# Shaping a minibinder against a PD(D/E)XK endonuclease domain

The target was a Rhodobacterales protein containing a PD(D/E)XK endonuclease domain.

Target sequence: MPHQMSLALGLAAPEPSAFPLDRGPASLMEYPHLHADTICTHAKELGLAAELLVDSTLARLGIRYASFGEHSAYDRVIWTADRCLRMQIKARHRATGPAYVFDIKKGYQRGPTGTKPYQPGEFDILALVALPENAVRFTAEWRPSHKISLCEIPRLRARPAETLIEALEHLGLCDPLIPSQA

Starting minibinder, 65 residues: SNPNFPDFGSMNGEELLTTLRQLAAIKTPRRMIDLLAIAREAFAGEPNEAEMLAAIDRVEEELKQ

Structure prediction before any mutation:
């Protein structure tokens, strides 16, 4: 029996010359079933995907946000009733046993200086992304490490505002409503 | 320029000024002062710093009126 690998990936378009998309690395077509080497090699592309998921989550919740791109160490600014919050986004692409584990450091191991701890005040809130699960957890707790357990994934998907509200409450922004723009 | 989801990092000074004025019309002065401070830090030392700070300074002065 012939294998249908190319058909399963949608790469069985009638002719290669008729393929209309300019694609990035072919190895990402197997997402989320990626080898660790593939994840490492394409960390920037997968990091962008995580940022887009957070953007989508915030937009669906009616939360306005902005970015300063390469001009800031944090990824997003979001508005509350009283102040702007600096948001850092951290992603994981594979679980470790029963959880996704997030080490909260700036930079990356192959960067010019390696990784470094954040200083107080460099950001206010974290968005933790378990990207294969399409799940986001928000937190304002200041810890060197965080987790998303596999058992909480369905709740994060079903109630995306819940941990954002909890994070705002932790920051002392505990009005009964998520911050609005009016 | 969409004030709901601005990408300040991609703007020139004219776009920044326009967007900050739009935000100032719908946000309290305290939130705008906070945002302007964040923007100053973000553009500090950048090749376009002078252009961007001119826009920020203009909005900050307008907030005092």
């Amino acid at each position: 029996m012939p294998h249908q690998m190319s058909l399963a990936l949608g790469l069985a378009a009638p002719e290669p010359s008729a393929f209309p998309l300019d694609r990035g690395p072919a190895s990402l077509m197997e997402y989320p079933h990626l080898h660790a080497d593939t994840i490492c090699t394409h960390a920037k592309e997968l990091g962008l995907a995580a940022e887009l998921l957070v953007d989508s989550t915030l937009a669906r919740l009616g939360i306005r946000y902005a970015s300063f791109g390469e001009h800031s160490a944090y990824d997003r600014v979001i508005w509350t009733a009283d102040r702007c919050l600096r948001m850092q986004i951290k992603a994981r692409h594979r679980a470790t046993g029963p959880a996704y584990v997030f080490d909260i450091k700036k930079g990356y191991q192959r960067g010019p200086t390696g990784t470094k701890p954040y200083q107080p005040g460099e950001f206010d809130i974290l968005a933790l992304v378990a990207l294969p699960e399409n799940a986001v957890r928000f937190t304002a707790e200041w810890r060197p490490s965080h987790k998303i357990s596999l058992c909480e994934i369905p709740r994060l998907r079903a109630r995306p505002a819940e941990t954002l509200i909890e994070a705002l409450e932790h920051l002392g922004l505990c009005d009964p409503l998520i911050p609005s723009q009016a | 320029s969409n004030p709901n989801f601005p990408d300040f990092g991609s703007m020139n000074g004219e776009e920044l000024l326009t967007t900050l004025r739009q935000l100032a019309a719908i946000k309290t002065p305290r939130r705008m002062i906070d945002l302007l401070a964040i923007a100053r830090e973000a553009f500090a030392g950048e090749p376009n710093e002078a252009e961007m700070l001119a826009a920020i300074d203009r909005v900050e002065e307008e907030l005092k009126q």

The site comprised the target's loop residues Arg64 to Gly69, His71, Tyr74 and Thr80 to Arg83, alongside strand residues Val77, Trp79, Cys84 and Arg86. Below, residues numbered 59 or higher belong to the target, and all others to the binder.

All structures and outcomes were computed, with each interface judged in a model rather than measured. Each variant was built from and compared with the template, the best design up to that point.

## The surface around Phe68

The first variant combined p.Phe8Ile and p.Ile38Gln. The binder's loop residue Phe8 had rested on Ala66 and Phe68 and paired its backbone with Ser67, while Ile38, in helix 2, had lain against Phe68, Tyr74, Val77 and Arg86. The variant ranked far lower, and no reliable pose emerged. Losing the ring or putting an amide on a hydrophobic patch could each have been responsible.

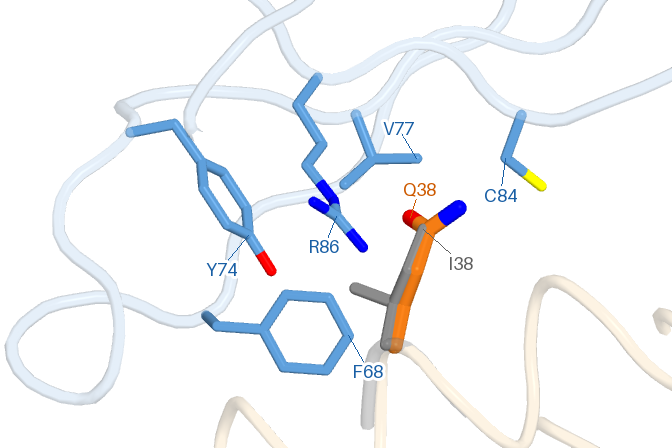
The p.Ile38Gln replacement, laid onto the template's pose, near Phe68, Tyr74, Val77 and Arg86, with the old side chain gray, the new one orange and target residues blue. The close-ups each come from a single predicted structure, whose polar contacts are dashed; the text follows the consensus of the predictions, so the two can differ.

Next, p.Leu35Met and p.Ile38Arg altered the helix 2 residues touching Trp79 and that same patch, respectively. The modelled interface deteriorated, leaving the binder's placement uncertain. Arginine probably suited a greasy surface beside Arg86 poorly, although methionine may have contributed.

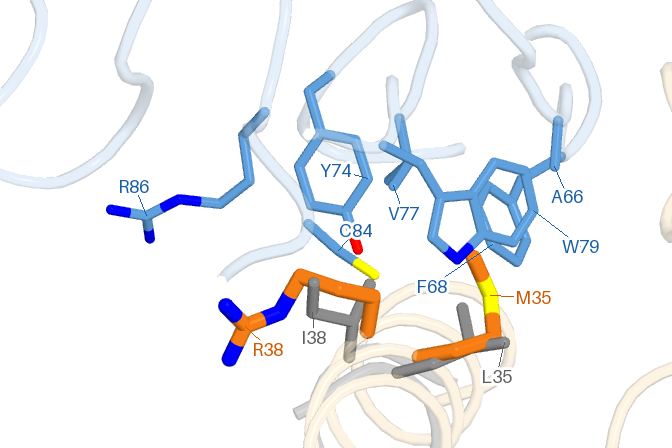
The p.Leu35Met and p.Ile38Arg replacements near Phe68, Val77, Trp79 and Arg86.

## Around Arg64 and Trp79

The replacement p.Asn4Asp changed a loop residue that had hydrogen-bonded to Arg64. It was predicted to be tolerated, with no real gain. Aspartate formed a salt bridge with Arg64, but the bridge from the binder's Glu41 to Arg86 disappeared, perhaps offsetting it.

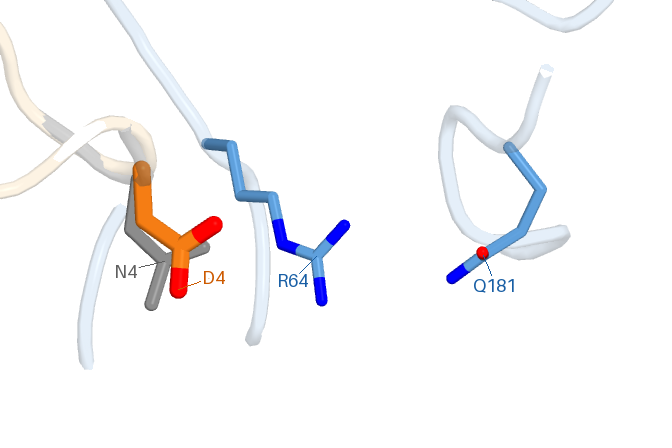
The p.Asn4Asp replacement with Arg64 and Gln181.

The binder's loop residue Lys27, changed by p.Lys27Asn, had leaned on Trp79 with its positive charge close to Arg64. This variant ranked higher and became the template. Asparagine hydrogen-bonded to Trp79, and the binder's Asp34 gained a salt bridge with Arg83. Relief of charge repulsion was a likely cause.

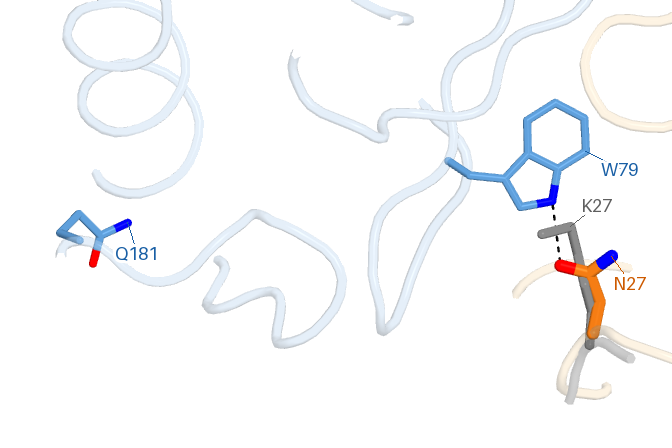
The p.Lys27Asn replacement with Trp79 and Gln181.

In the variant carrying p.Ile26Val and p.Leu35His, the old Ile26 of helix 1 had only grazed Arg64, whereas Leu35 had covered Val77 and Trp79. The pair was predicted to be severely damaging. No dependable pose remained, plausibly because histidine was too polar for leucine's seat, though its effect was not isolated.

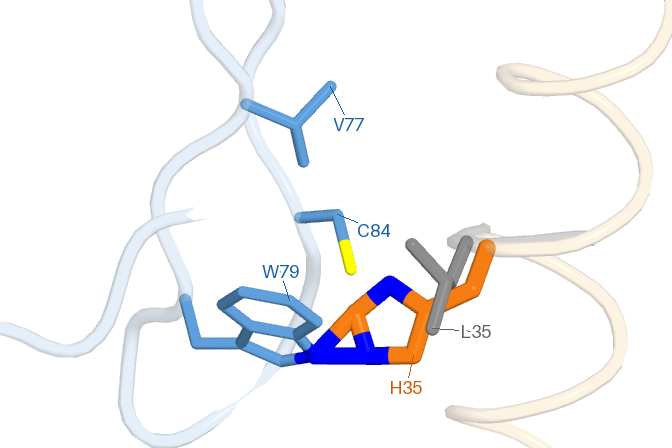
The p.Leu35His replacement with Val77, Trp79 and Cys84.

Another pairing, p.Asn4Ser and p.Phe8Tyr, replaced a residue now just brushing Arg64 and Tyr65, along with the ring on Ala66 and Phe68. It ranked far lower and could not be placed with confidence. Tyrosine's hydroxyl may have fitted the nonpolar contact badly, but serine could not be excluded.

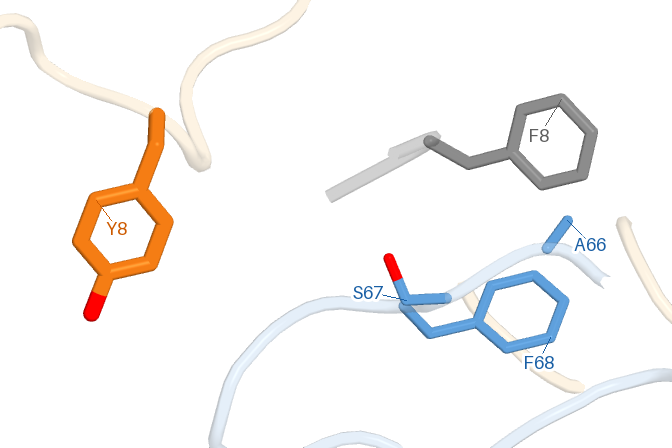
The p.Phe8Tyr replacement, laid onto the template's pose, with Ala66, Ser67 and Phe68.

## Along helix 2 and the neighbouring loops

The replacements p.Asp34Glu and p.Ala42Lys came together. Asp34 had bridged to Arg83 and hydrogen-bonded to the Cys84 backbone, and Ala42 had touched Phe68. The modelled interface deteriorated sharply. Glutamate kept both polar links and lysine bridged to Asp75, but the binder's Leu35 left Val77 and its Glu41 left Tyr74. The longer side chains may have displaced the helix.

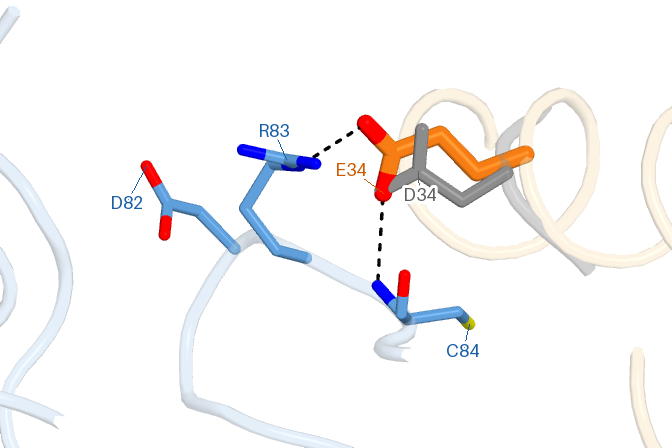
The p.Asp34Glu replacement with Asp82, Arg83 and Cys84.

Tested alone, p.Glu41Trp removed a helix 2 carboxylate that had hydrogen-bonded to Tyr74. It was predicted to diminish binding. Tryptophan reached Asp75, Arg86 and Glu122, but contact with these charged neighbours apparently did not repay the lost hydrogen bond.

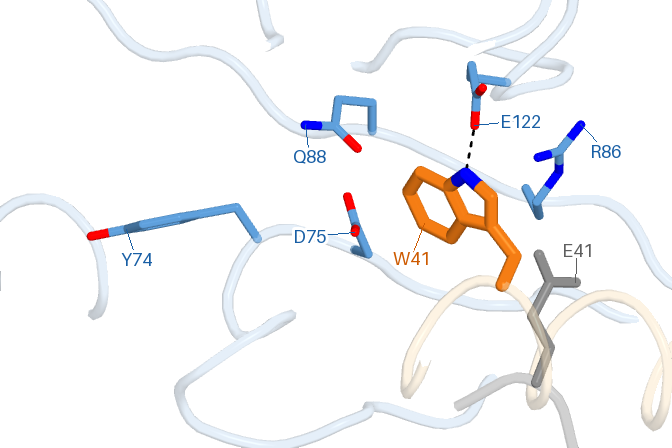
The p.Glu41Trp replacement near Tyr74, Asp75, Arg86 and Glu122.

With p.Gly9Ser, a side chain was added where the binder's loop had skimmed Ser67, Phe68 and Gly69. The ranking hardly moved. Serine's backbone hydrogen-bonded to His71, while gains and losses elsewhere seemed to balance.

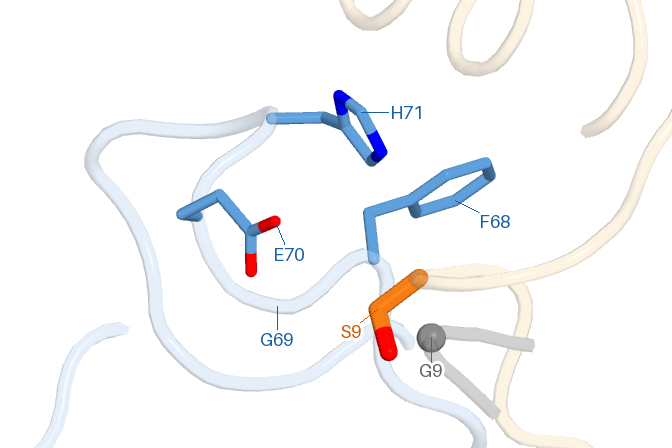
The p.Gly9Ser replacement with Phe68, Gly69, Glu70 and His71.

The next variant joined p.Phe5Gln and p.Arg31Gln. The loop's Phe5 had touched Ala59 and Tyr65; Arg31, in helix 2, had hydrogen-bonded to the Thr80 and Ala81 backbones and lain against Asp82, Arg83 and Cys84. The modelled interface improved greatly, making this the template. Gln5 stayed on Tyr65, Gln31 preserved those contacts and added Trp79, and Asn27 gained a hydrogen bond to Arg64. Shedding a positive charge beside Arg83 may have helped, but neither replacement was tested separately.

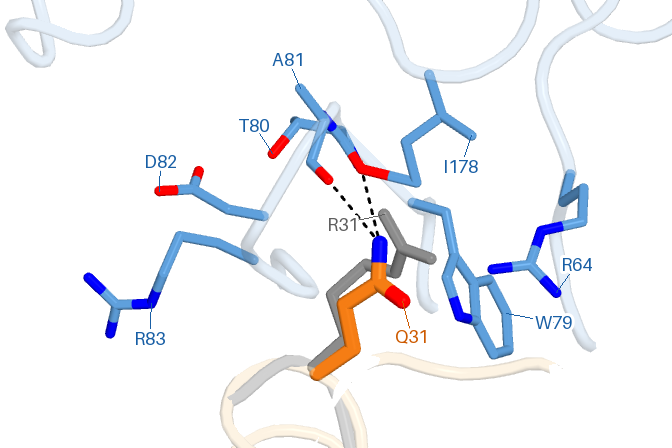
The p.Arg31Gln replacement near Trp79, Thr80, Ala81, Asp82 and Arg83.

Then p.Gln5Ile and p.Asp34Leu replaced the glutamine on Tyr65 and the aspartate linked to Arg83 and Cys84. Together they were predicted to diminish binding substantially. Ile5 touched Tyr65 and Ala66, while Leu34 still met its neighbours but made neither the salt bridge nor the hydrogen bond. That loss offered the likeliest explanation.

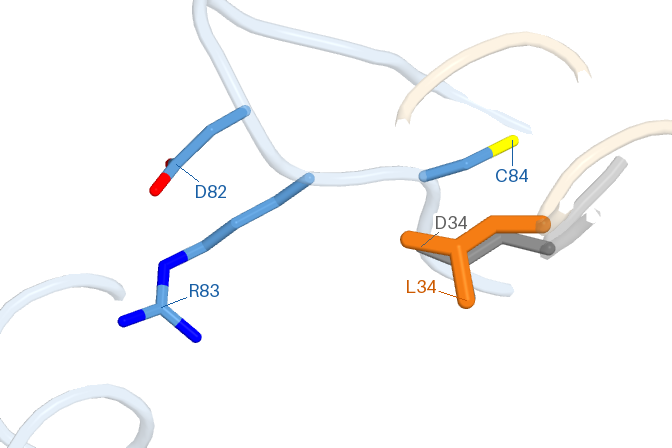
The p.Asp34Leu replacement with Asp82, Arg83 and Cys84.

The combination of p.Arg30Glu and p.Glu41Trp changed a helix 2 arginine lying against the like-charged Arg83, and a glutamate now bonded to both Tyr74 and Arg86. It ranked far lower. Glu30 scarcely reached Asp82 or Arg83, and Trp41 lay on Tyr74 and Arg86 without polar bonds. Tryptophan probably accounted for part of the drop, as it had been unfavourable alone.

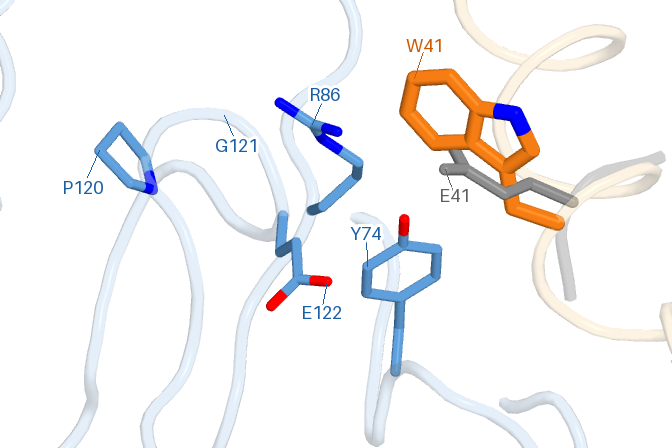
The p.Glu41Trp replacement near Tyr74, Arg86 and Glu122.

## The loops facing Arg64, Ser67 and His71

The binder's Asn27 had been hydrogen-bonding to Arg64 and Trp79 when p.Asn27Arg was introduced. The modelled interface deteriorated markedly. Arginine lay on Trp79, lost those bonds and brought positive charge near Arg64. As with the original lysine, repulsion was the probable problem.

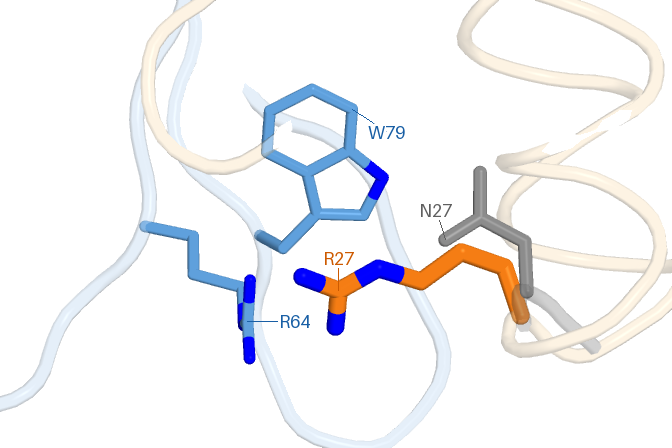
The p.Asn27Arg replacement with Arg64 and Trp79.

The replacement p.Asp7Thr altered a loop residue resting against Ser67. This variant ranked lower. Threonine made only glancing contact with Ser67 and Gly69, and its branched shape may have shifted the loop, though contacts gained elsewhere left the cause unclear.

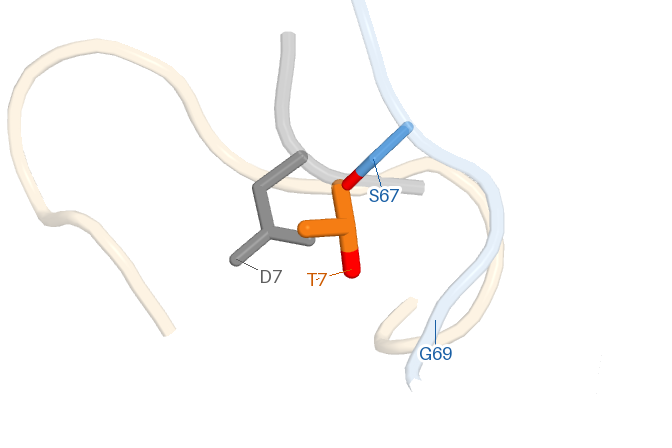
The p.Asp7Thr replacement with Ser67 and Gly69.

Neither residue changed by p.Pro3Leu and p.Gly13Ala, in the loop and helix 1 respectively, had held a steady target contact. The pair was predicted to be advantageous and was carried into the template. Leu3 barely reached Arg64 and Ala13 stayed off the target, while the binder's Gly9 gained backbone hydrogen bonds to Ser67 and His71. An indirect effect, such as a steadier helix or a repositioned loop, seemed plausible.

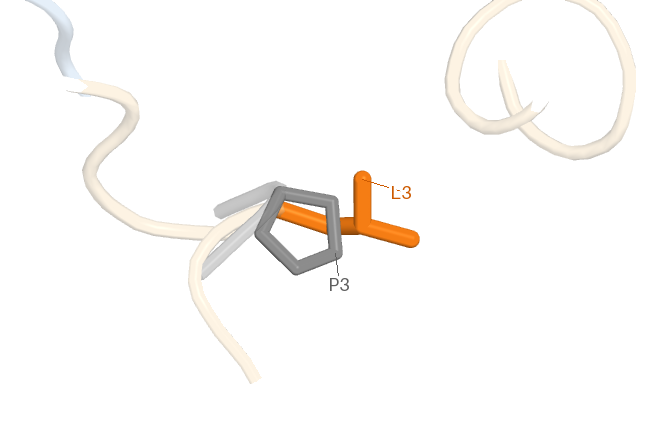
Close-up of p.Pro3Leu, with no target residue near enough to draw.

With p.Leu3Phe and p.Ile38Thr, that marginal leucine was replaced along with the isoleucine spanning Phe68, Tyr74, Val77, Cys84 and Arg86. The result was predicted to be highly damaging, and no trustworthy pose was found. Smaller, more polar threonine probably covered the patch poorly, although Phe3 may have shared responsibility.

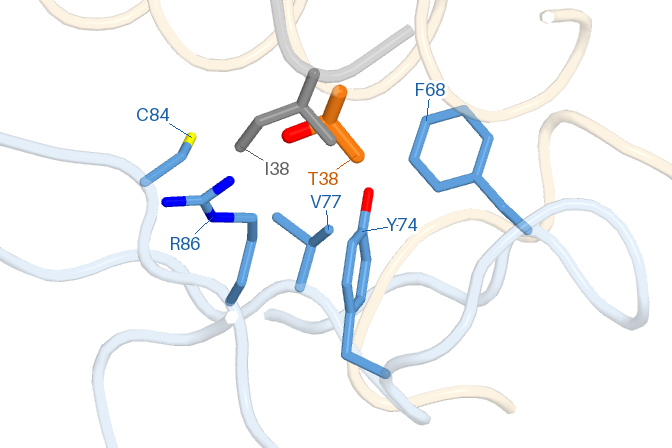
The p.Ile38Thr replacement, laid onto the template's pose, near Phe68, Tyr74, Val77 and Arg86.

The replacement p.Glu46Gln neutralised a loop residue that had hydrogen-bonded to His71. The ranking was essentially unchanged, so the template stayed. Glutamine only brushed His71 and Ser72, suggesting that the bond had been dispensable.

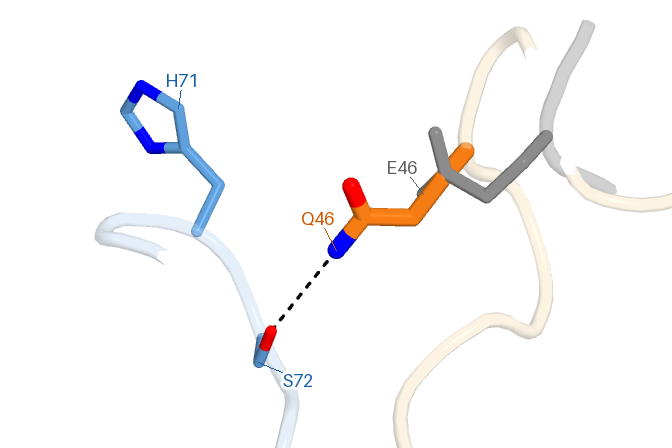
The p.Glu46Gln replacement with His71 and Ser72.

## The interface as a whole

The best design carried p.Pro3Leu, p.Phe5Gln, p.Gly13Ala, p.Lys27Asn and p.Arg31Gln. It ranked far higher than the starting design, with a confidently predicted interface.

Final sequence: SNLNQPDFGSMNAEELLTTLRQLAAINTPRQMIDLLAIAREAFAGEPNEAEMLAAIDRVEEELKQ

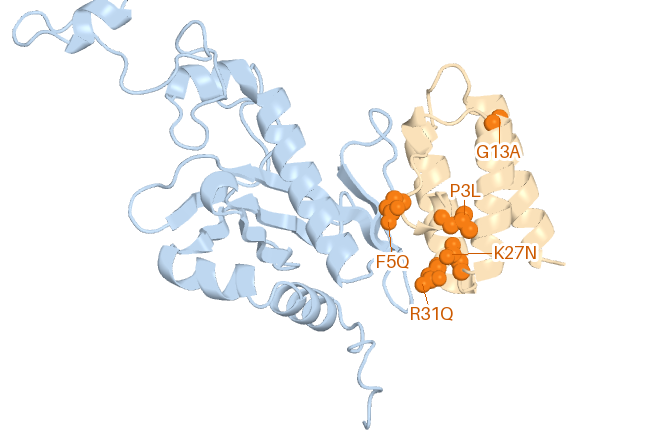
The final complex, with the target pale blue, the binder pale orange and side chains differing from the start as orange spheres.

The predictions favoured a hydrophobic centre on the binder: Phe8 on Ala66 and Phe68, Leu35 on Trp79, and Ile38 across Phe68, Tyr74 and Val77. Every variant altering these lost its reliable pose, though each carried a second replacement. Backbone hydrogen bonds from the binder's Pro6, Phe8 and Gly9 to Ser67 secured the adjoining loop.

Around that centre, the models preferred neutral amides at binder positions 27 and 31, near the target's Arg64 and Arg83, and carboxylates at 34 and 41, facing Arg83 and Arg86. The changes they argued against were positive charge at 27, tryptophan at 41 and, more tentatively, leucine at 34, longer side chains at 34 and 42 together, and polar groups in the hydrophobic centre.